# Mutating a minibinder against an Acinetobacter HigB toxin

An arginine near the target's N terminus sits on a β-strand beside a patch of hydrophobic side chains, with further basic residues around the rim. The target is a HigB family toxin from an Acinetobacter type II toxin-antitoxin system, and the binder is a 76-residue helical minibinder. All structures and outcomes here are predictions, with no measured affinities behind them.

Target sequence: MRLLGRINRNHLSDVALKWISIFENEVTQTSWRRPEDIFKMYPRMEYLQKNIYRIPILDTNLHLILKICLANEIVVIKEVKSLN

Starting binder: MSEIEKFKIESLDDLEVVLDALMEEARKKKIPAAKVFRKAFKFLVKKFGLEDAKEFFENFDLDELVERYGVERGEQ

The binder uses helix 1, the loop before it and helix 4. Each step mutates the reference, meaning the best design so far. Mutated residues always belong to the binder, and their contact partners to the target.

## Step 1: Val17 to Ile, Arg68 to Glu

Val17 rests on target Asn51, Ile68, Cys69 and Ile74, while Arg68 hydrogen-bonds to the backbone of target Arg6 and Lys78. The calculation is essentially indifferent to this pair.

Ile17 additionally reaches Lys67, but Glu68 only grazes the target, and binder Asp20 and Glu24 lose their salt bridges. Gains and losses may cancel, and the starting design remains the reference.

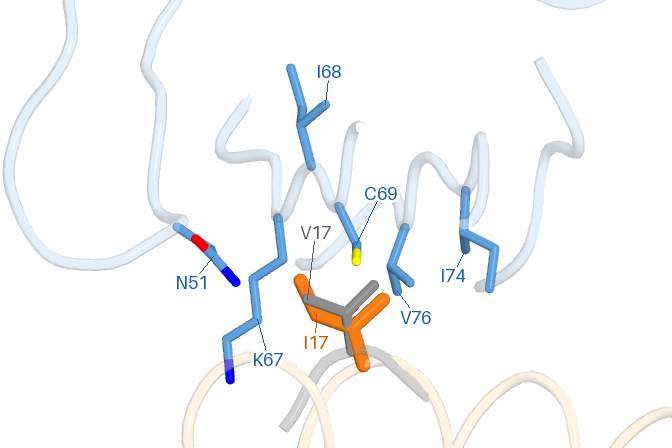
Val17 to Ile beside target Asn51, Lys67, Ile68, Cys69, Ile74 and Val76, with the old side chain gray, the new one orange and target residues blue. The close-ups each come from a single predicted structure, whose polar contacts are dashed; a bond that most other predictions lack is treated as absent in the text.

## Step 2: Phe7 to Pro, Ala21 to Phe

Phe7 lies against target Asn72 and Ile74, and Ala21 just brushes Arg2, Leu4 and Ile74. The modelled interface deteriorates sharply.

Pro7 gives up most of the loop's packing at that position. Phe21 presses on all three neighbors, but binder Glu24 and Glu25 lose their salt bridges, although Glu5 gains one to target Arg2. Lost packing or crowding could be responsible.

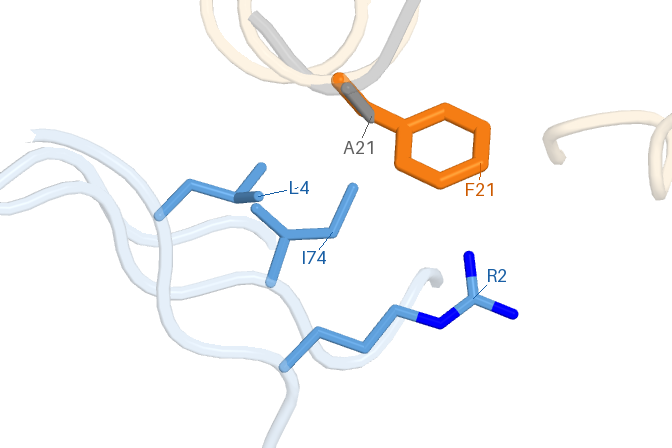
Ala21 to Phe beside target Arg2, Leu4 and Ile74.

## Step 3: Phe7 to Gln, Asp20 to Ala, Ala21 to Gln, Glu24 to Met

Phe7 and Ala21 flank target Ile74, while Asp20 and Glu24 form salt bridges with Lys67 and Arg6. The calculation strongly disfavors the variant.

No reliable binding pose emerges. Removing an aromatic ring and two acids from a hydrophobic, basic site plausibly costs too much.

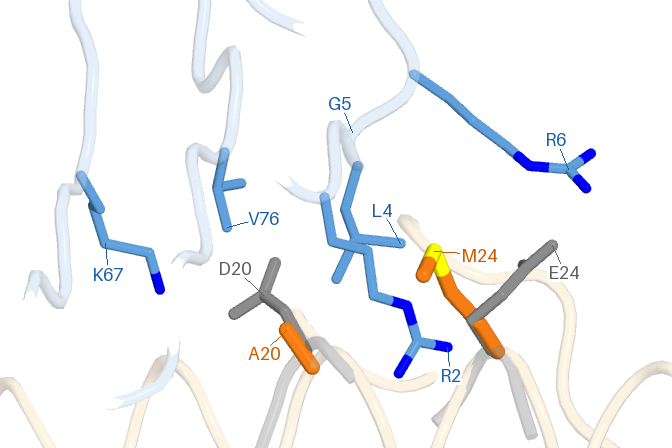
Glu24 to Met and Asp20 to Ala, laid onto the earlier pose, with target Arg2, Leu4, Arg6, Lys67 and Val76.

## Step 4: Phe7 to Tyr, Val17 to Ile, Glu24 to Asp, Glu25 to Asp

Phe7 and Val17 share target Ile74, Glu24 pairs with Arg6, and Glu25 with Arg2. These mutations are predicted to boost binding, and all four enter the new reference.

Target Arg2 now has salt bridges to Asp24 and Asp25, plus hydrogen bonds to Tyr7 and the Ala21 backbone. Ile17 extends to target Lys67, whose salt bridge passes from binder Asp20 to Glu16. A guanidinium group can donate several hydrogen bonds, so surrounding it with acceptors may explain the gain, though no single mutation can be credited.

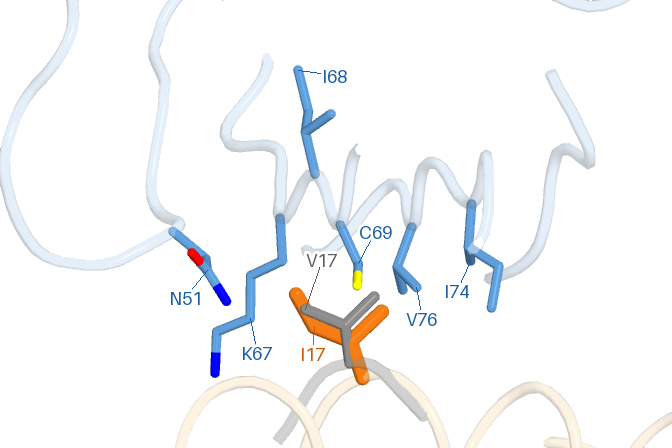
Val17 to Ile among target Asn51, Lys67, Ile68, Cys69, Ile74 and Val76.

## Step 5: Lys8 to Leu, Ala21 to Leu, Asp24 to Asn, Asp25 to Thr

Lys8 contacts target Ala71 and, through its backbone, Asn72. The other three engage Arg2. Predicted binding diminishes greatly.

The binder cannot be placed with confidence. Neutralizing both acidic partners of Arg2 is a likely contributor, as is the extra bulk at position 21.

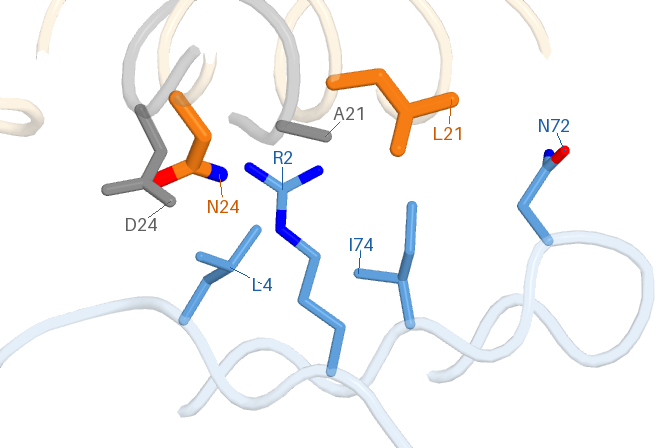
Ala21 to Leu and Asp24 to Asn, laid onto the earlier pose, with target Arg2, Leu4, Asn72 and Ile74.

## Step 6: Tyr7 to Asn, Glu16 to Asp, Ala21 to Leu, Tyr69 to Lys

Tyr7 and Ala21 hydrogen-bond to target Arg2, Glu16 pairs with Lys67, and Tyr69 covers Leu4 while bonding to the Gly5 backbone. This set is heavily disfavored by the calculation.

The pose is again uncertain. Both tyrosines are gone, and the new lysine brings positive charge to an already basic surface, either of which might hurt.

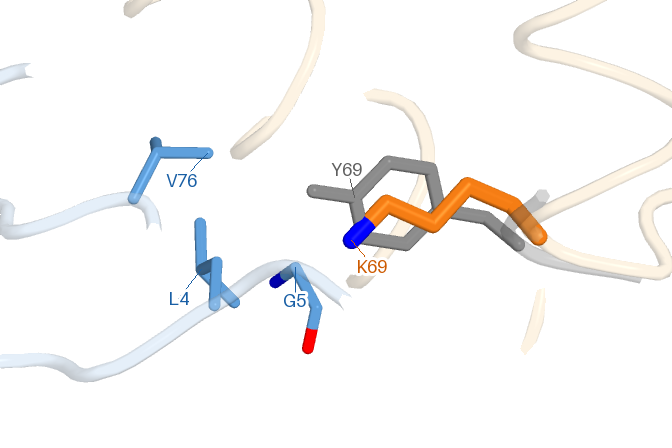
Tyr69 to Lys, laid onto the earlier pose, with target Leu4, Gly5 and Val76.

## Step 7: Asp14 to Phe, Asp25 to Asn

Asp14 skims target Asn51 and Cys69, and Asp25 pairs with Arg2. The modelled interface deteriorates badly.

There is no dependable pose to inspect. Phenylalanine may not fit at position 14, and asparagine, though similar to aspartate in shape, cannot form a salt bridge.

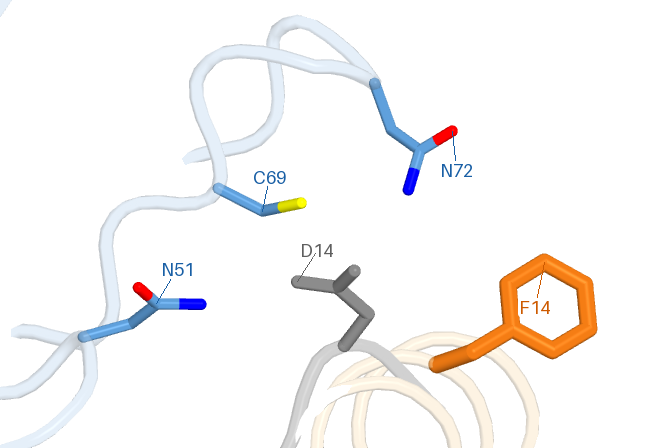
Asp14 to Phe near target Asn51, Cys69 and Asn72.

## Step 8: Lys8 to Tyr, Asp13 to Gln, Arg68 to Leu, Tyr69 to Arg

Lys8 touches target Ala71 and Asn72, Asp13 leans on Lys50, Arg68 sits near the like-charged Lys78, and Tyr69 holds Leu4 and Gly5. The combination is predicted to diminish binding severely.

Tyr8 and Gln13 preserve their positions' contacts, but neither Leu68 nor Arg69 engages the target consistently. Losing the helix 4 foothold seems the likeliest cause.

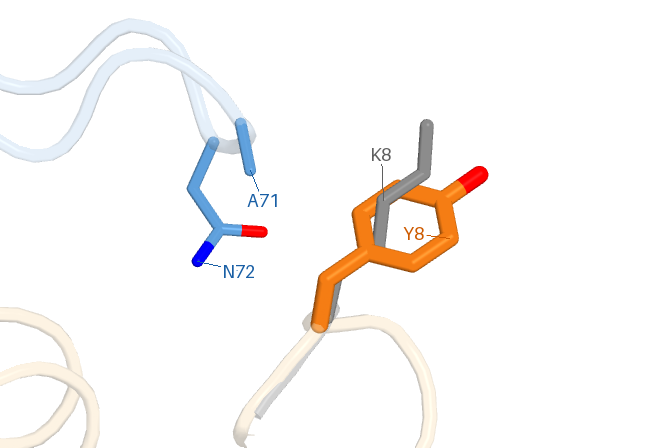
Lys8 to Tyr beside target Ala71 and Asn72.

## Step 9: Ala21 to Leu, Lys28 to Arg

The Ala21 backbone accepts a hydrogen bond from target Arg2, and Lys28 places a positive charge near that arginine. The calculation disfavors the pair by a wide margin.

Leu21 contacts Arg2, Leu4 and Ile74, while Arg28 retains the charge repulsion. Binder Tyr7 loses Arg2 and Ile74, and Tyr69 loses its bond to Gly5. The larger residue at 21 probably gains its contacts by displacing others.

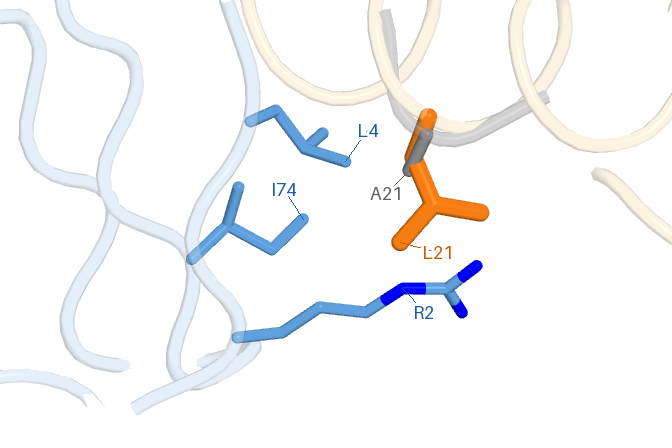
Ala21 to Leu with target Arg2, Leu4 and Ile74.

## Step 10: Asp13 to Gly, Asp20 to Val, Ala21 to Asp, Arg68 to Tyr

The old residues meet or approach target Lys50, Val76, Arg2 and Lys78, respectively. Predicted binding diminishes steeply.

Val20 adds Leu4 and Tyr68 reaches Arg6, while Gly13 loses Lys50. Asp21 forms a salt bridge with Arg2, but binder Asp24 and Tyr7 lose their bonds to it. The new acid appears to compete with the existing network, and glycine may also weaken the helix.

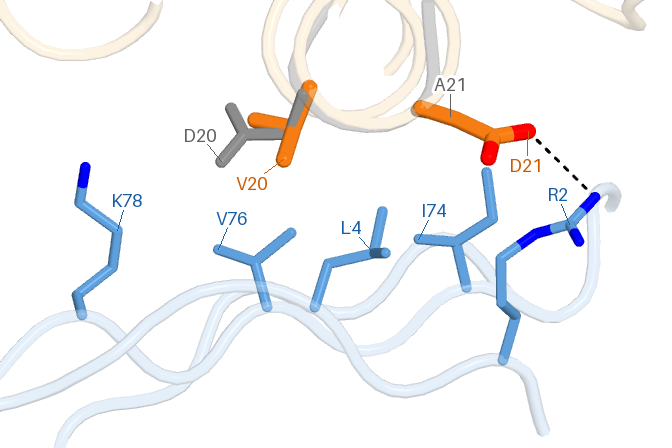
Ala21 to Asp and Asp20 to Val with target Arg2, Leu4, Ile74, Val76 and Lys78.

## Step 11: Tyr7 to Phe, Ala21 to Thr

Both old residues hydrogen-bond to target Arg2, and Tyr7 also rests on Asn72 and Ile74. The modelled interface deteriorates greatly.

Phe7 keeps the packing but lacks the bonding hydroxyl. Thr21 presses against Arg2 and Leu4, and binder Tyr69 loses its bond to Gly5. This step alone cannot separate the missing hydroxyl from the added β-branch.

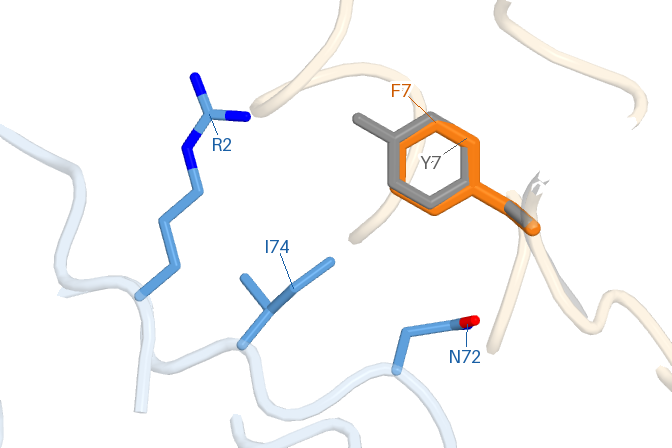
Tyr7 to Phe beside target Arg2, Asn72 and Ile74.

## Step 12: Tyr7 to Phe, Glu16 to His, Asp24 to Asn, Tyr69 to Ser

Tyr7 and Asp24 bond to target Arg2, Glu16 to Lys67, and Tyr69 to Gly5. The variant is strongly disfavored by the calculation.

Phe7 and Asn24 retain packing but release Arg2, His16 hardly reaches Lys67, and Ser69 makes no lasting contact. The loss of two salt bridges and an aromatic anchor is probably cumulative.

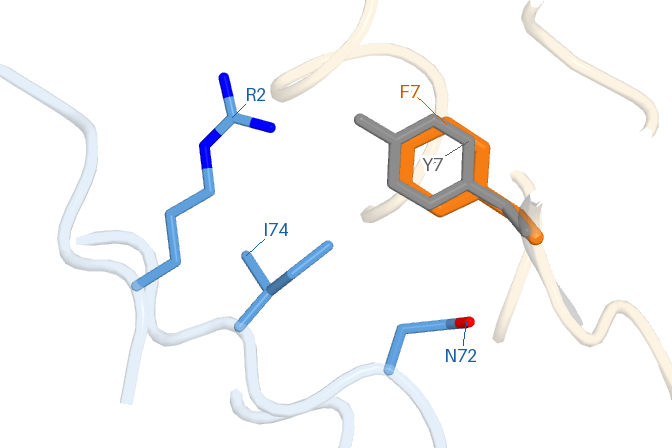
Tyr7 to Phe with target Arg2, Asn72 and Ile74.

## Step 13: Tyr7 to Phe, Lys8 to His

Tyr7 contacts target Arg2, Asn72 and Ile74, and Lys8 contacts Ala71 and Asn72. Predicted binding is about unchanged, so the reference stays.

Phe7 keeps the ring contacts, and His8 reproduces those of lysine. Target Arg2 loses its hydrogen bonds to positions 7 and 21 at little apparent cost. That suggests the hydroxyl is dispensable and points to Thr21 as the main problem in step 11.

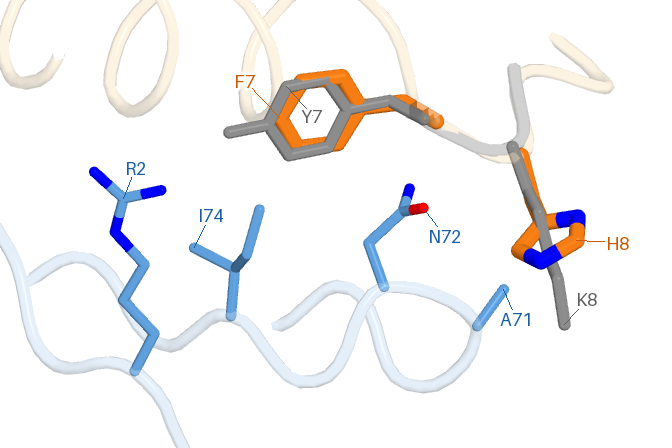
Tyr7 to Phe and Lys8 to His with target Arg2, Ala71, Asn72 and Ile74.

## Step 14: Asp14 to Met, Ile17 to Val, Asp24 to Val, Tyr69 to Leu

Asp14 grazes target Cys69, Ile17 fills the patch around it, Asp24 pairs with Arg2, and Tyr69 holds Leu4 and Gly5. The mutations are predicted to diminish binding drastically.

Met14 settles on Cys69, but Val17 loses Lys67 and Ile68, Val24 cannot form the salt bridge, and Leu69 has no stable partner. Hydrophobicity alone seems a poor substitute for matching shape and charge.

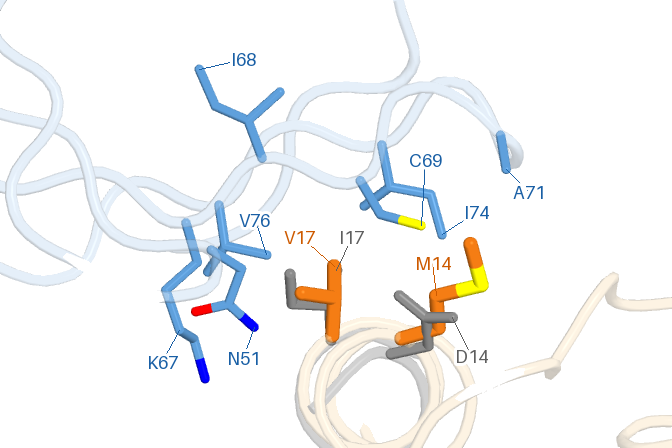
Ile17 to Val and Asp14 to Met with target Asn51, Lys67, Ile68, Cys69 and Ile74.

## Step 15: Ala21 to Tyr, Arg68 to Phe

Ala21 bonds through its backbone to target Arg2, and Arg68 lies near Lys78. The modelled interface deteriorates severely.

Tyr21 covers Arg2, Leu4 and Ile74, and Phe68 meets Gly5 and Lys78. Binder Asp20 regains a salt bridge, but Glu16 and Asp24 lose theirs, and Tyr7 leaves target Ile74. Bulk at 21 again seems to disturb its neighbors.

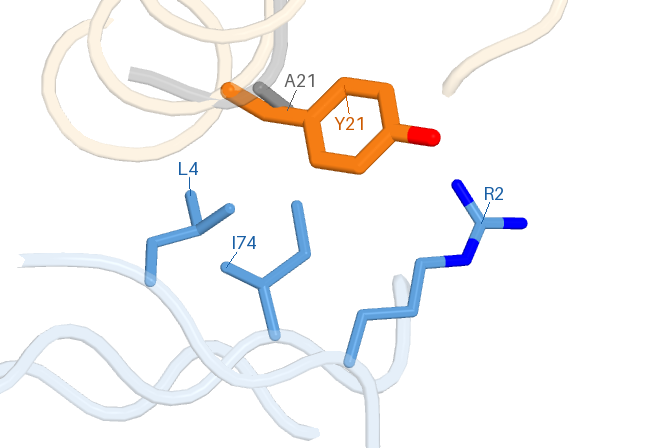
Ala21 to Tyr beside target Arg2, Leu4 and Ile74.

## Step 16: Lys8 to Tyr, Glu16 to Gln, Asp20 to Met, Asp25 to Tyr

Lys8 rests on target Ala71 and Asp20 on Val76, while Glu16 and Asp25 pair with Lys67 and Arg2. The calculation heavily disfavors this set.

No trustworthy pose results. Stripping three acids from helix 1 plausibly spoils its charge match with the site.

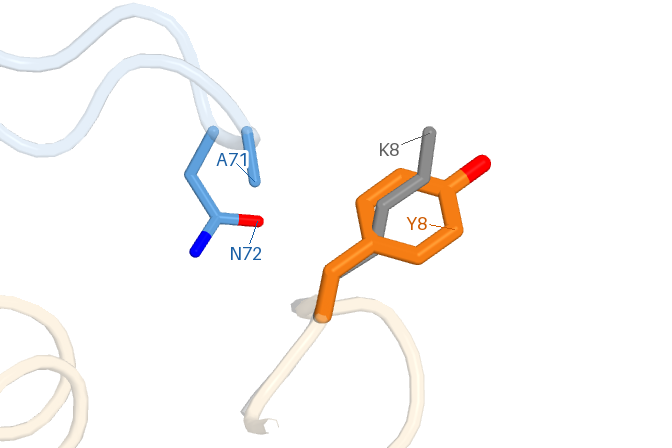
Lys8 to Tyr near target Ala71 and Asn72.

## Step 17: Glu16 to Asp, Asp25 to Lys

Glu16 forms a salt bridge with target Lys67, and Asp25 with Arg2. Predicted binding diminishes, though less than in the previous step.

Asp16 keeps its bridge, whereas Lys25 finds no steady partner. The charge reversal near Arg2 is therefore the more likely cause.

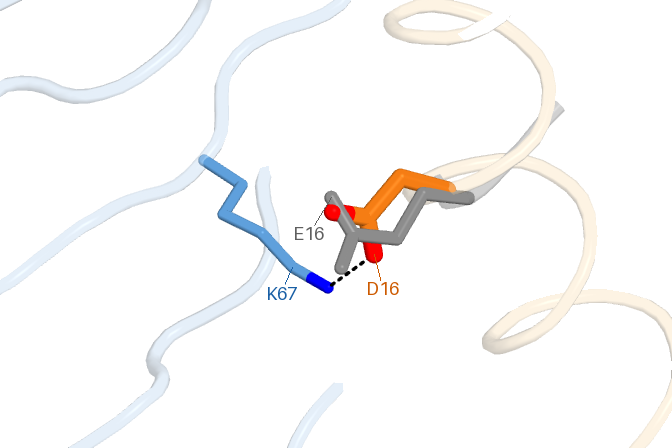
Glu16 to Asp beside target Lys67.

## Step 18: Asp20 to His, Arg68 to Glu

Asp20 touches target Val76 without forming a salt bridge, and Arg68 sits close to the positive Lys78. The modelled interface improves, and this variant becomes the reference.

His20 stays on Val76, while Glu68 lies against Arg6 and bonds to its backbone. Binder Glu16 now bridges both Lys67 and Lys78, and Ile17 reaches Val76. Relieving repulsion may free Lys78 to pair with Glu16. However, Glu68 brings no net gain in the different context of step 1, so the credit belongs to the pair.

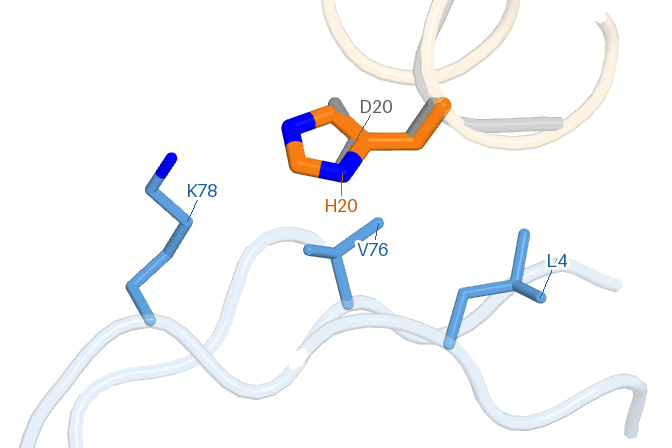
Asp20 to His with target Leu4, Val76 and Lys78.

## The resulting design

The best design comes from step 18 and is favored over the start by the calculation, with a confidently modelled interface. It carries Phe7 to Tyr, Val17 to Ile, Asp20 to His, Glu24 to Asp, Glu25 to Asp and Arg68 to Glu.

Final binder: MSEIEKYKIESLDDLEIVLHALMDDARKKKIPAAKVFRKAFKFLVKKFGLEDAKEFFENFDLDELVEEYGVERGEQ

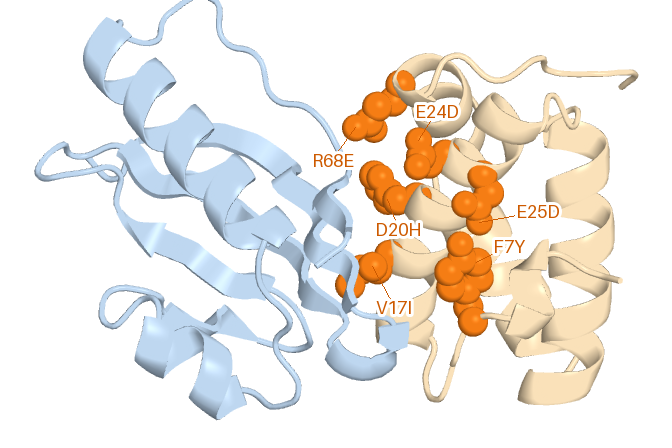
The final complex, with the target pale blue, the binder pale orange and side chains that differ from the start as orange spheres.

## What this target wants

The predictions favor a compact hydrophobic center ringed by acids. On the binder, Ile17 covers the patch around target Cys69 and Ile74, Asp24 and Asp25 hold target Arg2, and Glu16 pairs with target Lys67 and Lys78. An aromatic ring at 7 and tyrosine at 69 anchor the flanks, and His20 and Glu68 are favored together. Position 8 bonds through its backbone and appears to tolerate histidine.

They also favor keeping alanine at binder position 21. Every variant that enlarges it fares far worse, even when the new side chain adds contacts. Avoid removing the acids around target Arg2 or replacing binder Tyr69. Since mutations always come in groups here, these preferences are inferred from recurring patterns, the clearest being that a new contact must be weighed against those it displaces.